# Nanobody substitutions against a RelE/StbE family toxin

The nanobody covered a largely hydrophobic helical face and a neighbouring strand of its target, a bacterial RelE/StbE family mRNA interferase toxin from a type II toxin-antitoxin system.

Target sequence: MAAYRVVLTPAAERQLAKMPHQAREMVAAVLVALGTNPRPTGCIKLSGTEDLWRIRVRQYRVIYQILDAELIVTIVKVGDRKDVYR

Starting nanobody: EVQLVESGGGLVQAGGSLRLFCAASGFTLSGAWIAWLRQAPGKRREWVALIIDAGGTYYADSVKDRFTISRDNAKNTVSLQMNSLKPEDTAIYFCARYYRYSPTLWGQGTQVTVSS

Structure prediction before any mutation:
Amino acid sequence: MAAYRVVLTPAAERQLAKMPHQAREMVAAVLVALGTNPRPTGCIKLSGTEDLWRIRVRQYRVIYQILDAELIVTIVKVGDRKDVYR
Amino acid sequence: EVQLVESGGGLVQAGGSLRLFCAASGFTLSGAWIAWLRQAPGKRREWVALIIDAGGTYYADSVKDRFTISRDNAKNTVSLQMNSLKPEDTAIYFCARYYRYSPTLWGQGTQVTVSS
């Protein structure tokens, strides 16, 4: 039984790397969990967009896309809630 | 040869406890990201717990406060202490090594059965 492959855009990689160490690790654990369940409790499908989803990790947000046919979760953006929508 | 081997599974009554072990051979678990996952019959494999290189631990909501993941570097093992077990915890439990958010090595699994 296959899990989803989790991949990060270059932007998401840069955003994750800029986080304080402890926050980066906490977000990383959530990314691992998305690979087994891309629609966990607390995820929200973003309105007005194609297949974009959001999940909260403390003050941070993870914006991601789910491709069910390909079993891929693409992490599009990661950041503080005041910055992630820019 | 590089392997992960799970052990400690068995039959236990609801409310009981079990401790699972994940032993590594051919590589060192120190500094590795190790997860426990489980799969119930007819269901998708789900993530249960994760221990990361710095020692931080993370849990799925369904097991939070009942399960504890820990690492023993001297024995090159990771363990999962499971308390207050429920019938819905019945599954094959797997440990896996992770790199860049994806599993790179799986154990064969150990069965846990929780009777009511």
């Amino acid at each position: 039984m296959a899990a989803y492959r989790v991949v990060l855009t270059p932007a998401a990689e840069r955003q994750l790397a800029k986080m304080p160490h402890q926050a980066r690790e906490m977000v990383a654990a959530v990314l691992v969990a998305l690979g087994t369940n891309p629609r966990p409790t607390g995820c929200i499908k973003l309105s007005g967009t194609e297949d974009l989803w959001r999940i909260r990790v403390r003050q941070y947000r993870v914006i991601y896309q789910i491709l069910d046919a390909e079993l891929i979760v693409t992490i599009v953006k990661v950041g503080d809630r005041k910055d992630v929508y820019r | 040869e590089v392997q992960l081997v799970e052990s400690g599974g068995g039959l236990v009554q609801a409310g009981g406890s079990l401790r699972l072990f994940c032993a590594a051979s051919g590589f060192t678990l120190s500094g590795a990201w190790i997860a426990w996952l489980r799969q119930a019959p007819g269901k998708r494999r789900e993530w249960v717990a994760l221990i990361i290189d710095a020692g931080g631990t993370y849990y799925a909501d369904s097991v939070k406060d009942r399960f504890t993941i820990s690492r023993d570097n001297a024995k090159n093992t990771v363990s999962l202490q499971m308390n207050s077990l429920k019938p819905e915890d019945t599954a094959i439990y797997f440990c896996a090594r992770y790199y860049r958010y994806s599993p790179t090595l799986w154990g064969q699994g150990t069965q846990v059965t929780v009777s009511s």

All structures and binding outcomes here were predicted computationally, and none was measured. Residues are numbered sequentially along each chain, without an antibody scheme, and belong to the binder unless assigned to the target.

## Ile52 to His and Asp53 to Gly

Ile52 to His with Asp53 to Gly yielded a candidate predicted to grip the target far less firmly than the starting design. In CDR2, Ile52 had rested against target Glu25, while Asp53 placed a like charge nearby. The candidate had no reliable bound structure, and neither substitution could be blamed alone.

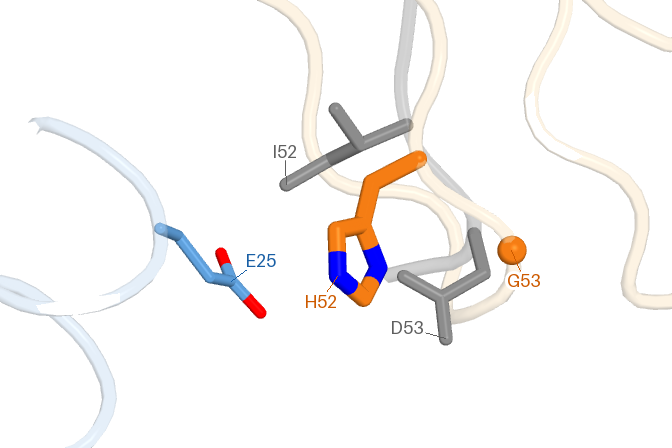
Ile52 to His and Asp53 to Gly near target Glu25, with old side chains gray, new ones orange and target residues blue. Throughout, dashed lines are the polar contacts of just the one model drawn; the text counts only contacts that most of the models share.

## Ile52 to Arg

With Ile52 to Arg in place, predicted binding was far worse. Arginine could in principle pair with target Glu25, but no dependable binding arrangement emerged. The site may have needed nonpolar packing more than an opposite charge.

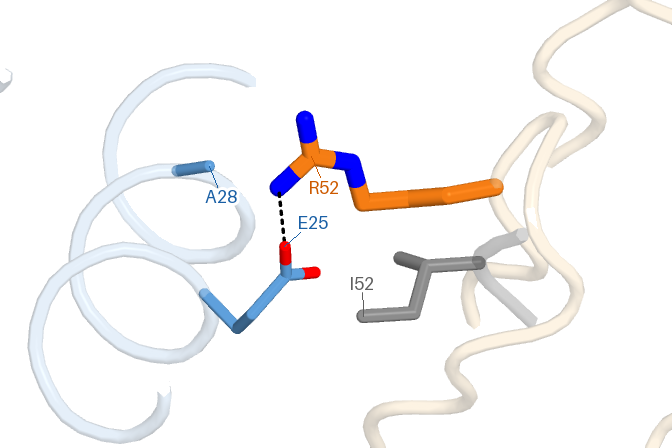
Ile52 to Arg beside target Glu25 and Ala28.

## Leu50 to Asp

After Leu50 to Asp, the binder showed a large loss in computed affinity. Leu50 of CDR2 had touched Ala29 and Val32 on the target helix, and the candidate could not be placed with confidence. Burying a carboxylate against these nonpolar residues was probably costly.

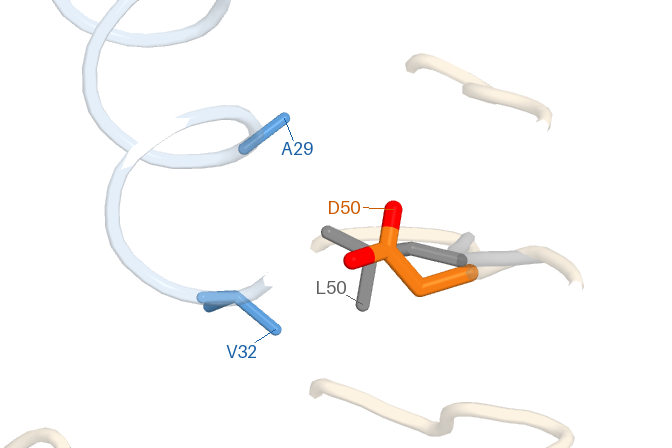
Leu50 to Asp, overlaid on the earlier pose, with target Ala29 and Val32.

## Ile52 to Leu

The Ile52 to Leu candidate was predicted to bind far more strongly and became the running best. Leucine kept the contact with target Glu25, while Tyr58 gained packing and a hydrogen bond to that glutamate. Framework Trp47 stopped packing against target Thr36. Moving the side-chain branch away from the backbone may have let CDR2 settle better against the helix.

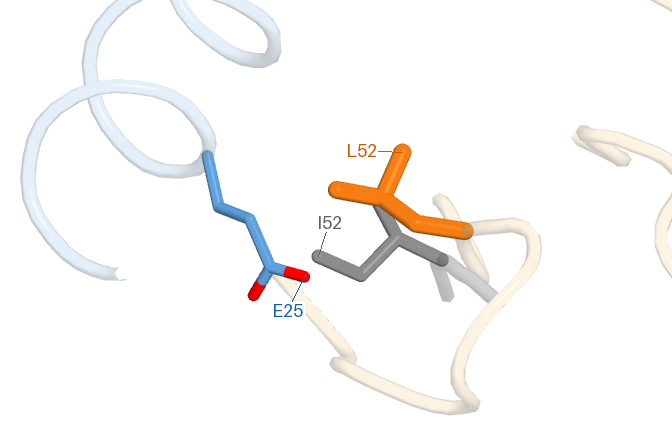
Ile52 to Leu beside target Glu25.

## Tyr101 to Ser

Tyr101 to Ser made the binder a much looser partner in the prediction. This CDR3 tyrosine had nestled among target Val6, Leu8, Leu16, Ala28 and Leu31, where strand and helices meet. Serine gave no convincing complex, probably because it left this hydrophobic pocket unfilled.

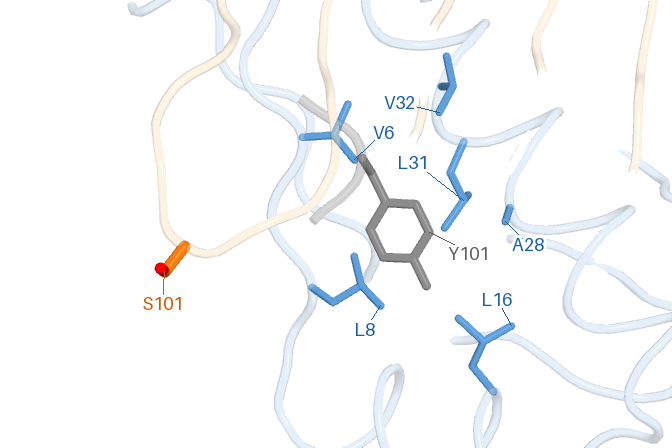
Tyr101 to Ser, overlaid on the earlier pose, with target Val6, Leu8, Leu16, Ala28, Leu31 and Val32.

## Tyr101 to Phe

Predicted binding worsened sharply with Tyr101 to Phe. The ring kept its neighbours and also reached target Val32, so local contacts did not explain the loss. Elsewhere, Tyr58 lost its hydrogen bond to target Glu25, and Asp53 came close to that like charge. Removing the hydroxyl may have shifted how the binder sat.

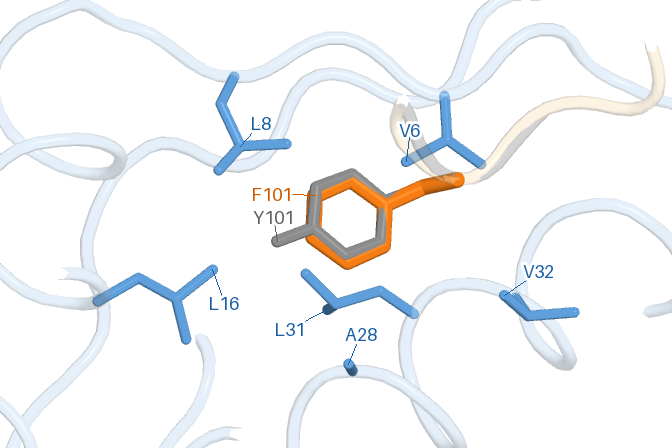
Tyr101 to Phe among target Val6, Leu8, Leu16, Ala28, Leu31 and Val32.

## Leu50 to Gly and Tyr58 to Gln

Combining Leu50 to Gly with Tyr58 to Gln gave a far weaker modelled grip than the running best. Leu50 had covered target Ala29 and Val32, while Tyr58 lay across target Glu25, Met26 and Ala29. No trustworthy pose remained. The pair removed much of CDR2's nonpolar surface, a likely cause, although their effects were not separated.

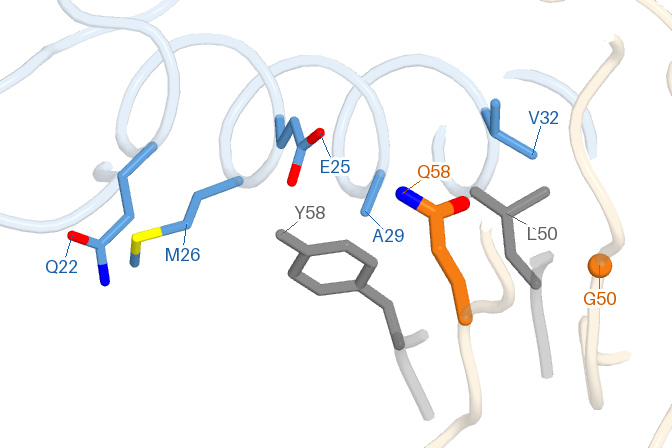
Leu50 to Gly and Tyr58 to Gln with target Gln22, Glu25, Met26, Ala29 and Val32.

## Gly56 to Ser and Tyr58 to Phe

With Gly56 to Ser and Tyr58 to Phe in place, the candidate was expected to bind better, and both were carried forward. Gly56 had only grazed target Glu25, whereas serine hydrogen-bonded to it. Phe58 gave up tyrosine's bond to that glutamate but stayed against target Glu25, Met26 and Ala29.

The hydrogen bond thus moved within CDR2 while the aromatic packing survived, an arrangement that may have helped, though neither substitution was tested alone. Framework Arg45 also met target Met1, and Asp53 approached target Glu25.

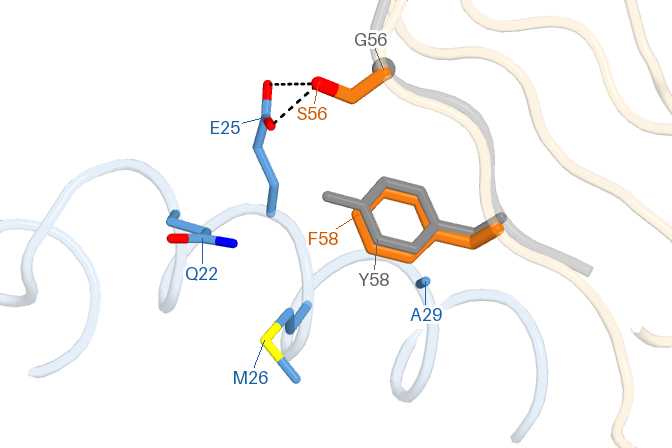
Gly56 to Ser and Tyr58 to Phe with target Gln22, Glu25, Met26 and Ala29.

## Leu52 to Trp

After Leu52 to Trp, computed affinity fell far below that of the running best. Tryptophan reached target Ala28 as well as Glu25, but Trp33 of CDR1 lost its contacts with target Ala28 and Val32. The bulky ring probably crowded out Trp33, outweighing any relief as Asp53 moved away from target Glu25.

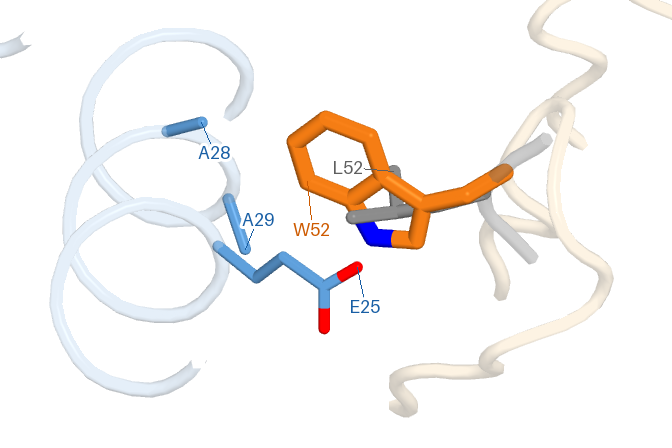
Leu52 to Trp beside target Glu25, Ala28 and Ala29.

## Phe58 to Trp and Ser102 to Leu

The candidate carrying Phe58 to Trp and Ser102 to Leu was predicted to bind far less strongly. Trp58 retained the contacts with target Glu25, Met26 and Ala29. In CDR3, Ser102 had hydrogen-bonded to the backbone of target Val6, a residue that leucine scarcely reached. Losing that bond was a plausible cause, but the larger ring could also have contributed.

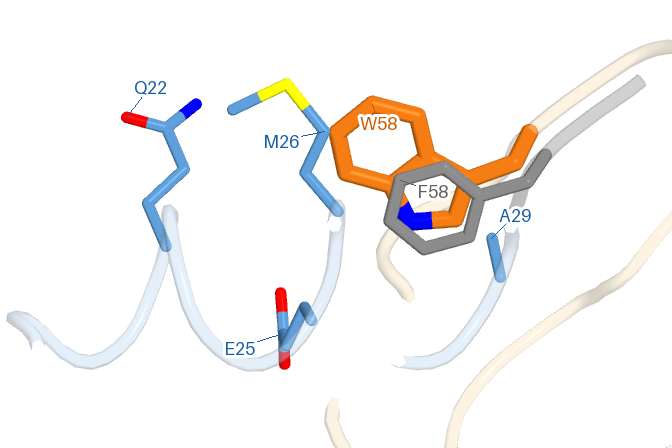
Phe58 to Trp with target Gln22, Glu25, Met26 and Ala29.

## Leu50 to Ile

Leu50 to Ile left the binder about as tight a partner in the prediction and was not carried forward. Isoleucine kept the contact with target Val32 but lost that with target Ala29. A hydrophobic side chain of similar size apparently sufficed.

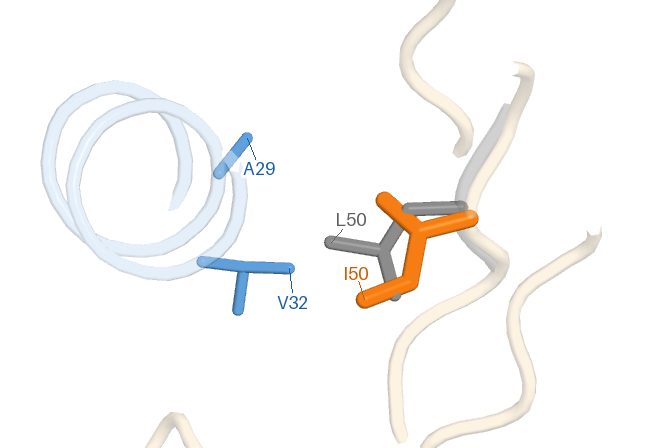
Leu50 to Ile beside target Ala29 and Val32.

## Leu50 to Asp and Ser102 to Arg

Modelled binding worsened greatly with Leu50 to Asp and Ser102 to Arg. The original residues had packed against target Ala29 and Val32 and bonded to the target Val6 backbone, respectively. The candidate found no reliable placement. Asp50 alone had done similar damage in an earlier design, so arginine's effect remained unknown.

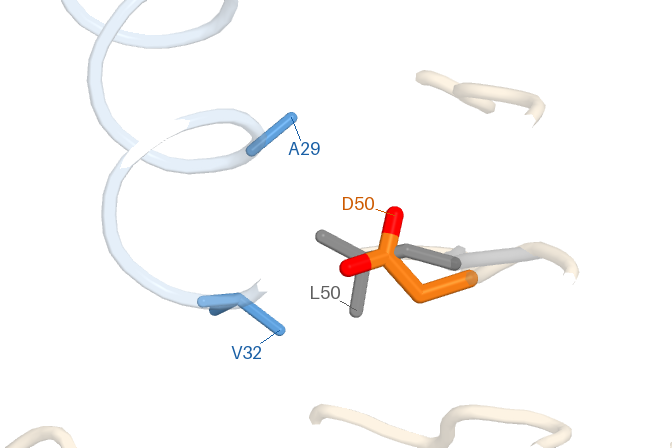
Leu50 to Asp, superimposed on the earlier pose, near target Ala29 and Val32.

## Ser102 to Asn

Ser102 to Asn yielded a binder predicted to grip more firmly, which became the running best. Asparagine preserved the hydrogen bond to the target Val6 backbone and added packing against target Arg5 and Val6. Framework Gln39 also gained contact with target Met1. The longer polar side chain seemed to help by covering more of the strand without sacrificing the bond.

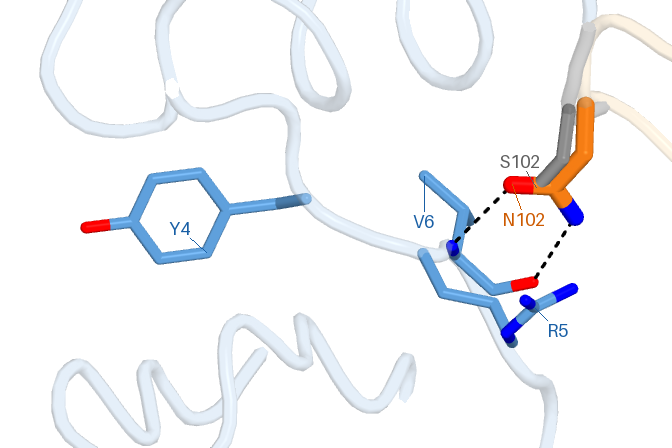
Ser102 to Asn beside target Tyr4, Arg5 and Val6.

## Leu29 to Ile

With Leu29 to Ile in place, expected binding was about the same, and the running best was retained. Neither side chain at this CDR1 position touched the target consistently, which probably explained the tolerance. In the framework, Arg44 replaced Gln39 against target Met1.

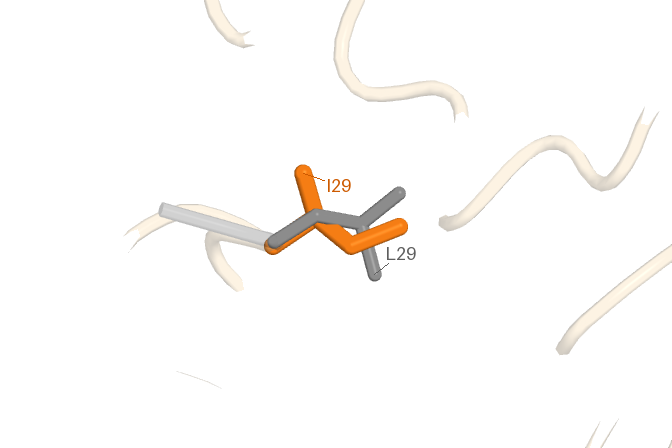
Leu29 to Ile, with no target residue near enough to be drawn.

## Tyr98 to Ser

Tyr98 to Ser brought a large loss in predicted affinity. The CDR3 tyrosine had leaned on target Val32, whereas serine made no lasting contact. Uncovering part of that valine probably cost more than was gained as Asp53 withdrew from target Glu25.

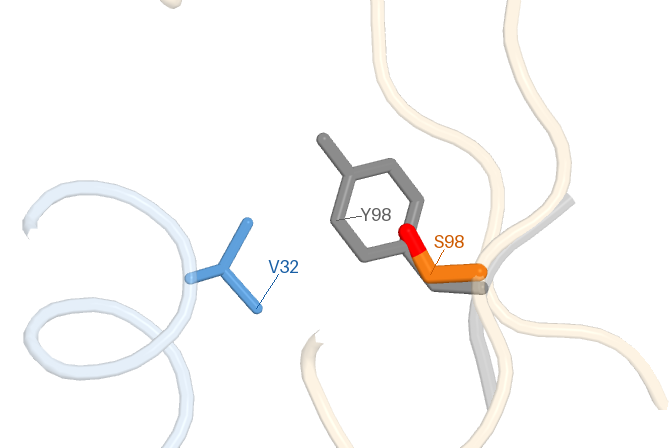
Tyr98 to Ser beside target Val32.

## Trp33 to Met and Asn102 to Tyr

The candidate with Trp33 to Met and Asn102 to Tyr was computed to bind far less strongly than the running best. Trp33 had covered target Ala28 and Val32, but methionine only brushed the valine. Tyr102 still touched target Arg5 but lost the packing and backbone hydrogen bond at target Val6. Asp53 again left target Glu25. Losses at the helix, the strand or both could have accounted for the result.

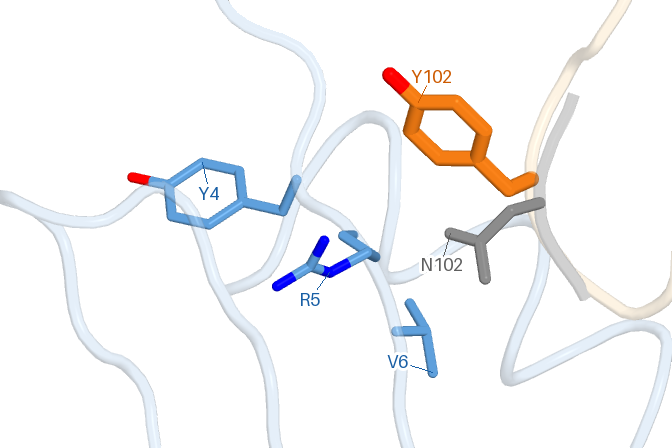
Asn102 to Tyr beside target Tyr4, Arg5 and Val6.

## The resulting design

The best design overall carried Ile52 to Leu, Gly56 to Ser, Tyr58 to Phe and Ser102 to Asn. It was predicted to bind far better than the starting nanobody, with a confidently modelled interface.

Final sequence: EVQLVESGGGLVQAGGSLRLFCAASGFTLSGAWIAWLRQAPGKRREWVALILDAGSTFYADSVKDRFTISRDNAKNTVSLQMNSLKPEDTAIYFCARYYRYNPTLWGQGTQVTVSS

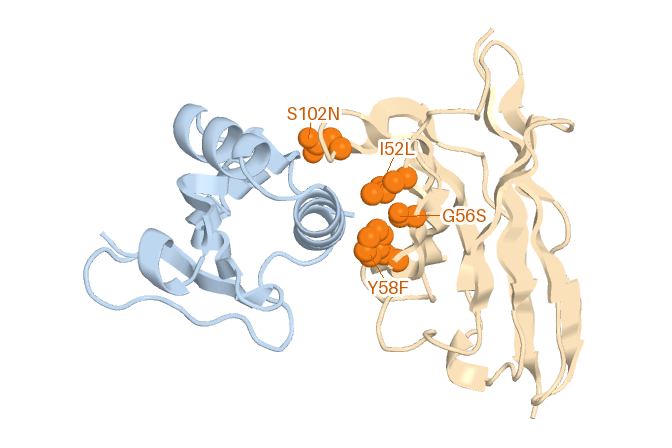
The final complex, with the target pale blue, the binder pale orange and side chains differing from the start as orange spheres.

## What the predictions favored

The predictions favored nonpolar cover for target Ala28, Ala29 and Val32, supplied by aromatic Trp33 and Tyr98 and by leucine or isoleucine at position 50. In the adjoining hydrophobic pocket, they preferred tyrosine at position 101, even over phenylalanine.

Around target Glu25, they favored leucine at position 52 and the pairing of a hydrogen-bonding Ser56 with an aromatic Phe58. Along the target strand, asparagine did best at position 102, where it combined packing with a hydrogen bond to the target Val6 backbone.

The predictions argued against aspartate at position 50, arginine or tryptophan at 52, and shrinking Tyr98 or Tyr101 to serine. Leucine, arginine and tyrosine at 102 also fared poorly, as did Met33, Gly50, His52, Gly53, Gln58 and Trp58, but each appeared only alongside another substitution, so the case against any one of them was weaker.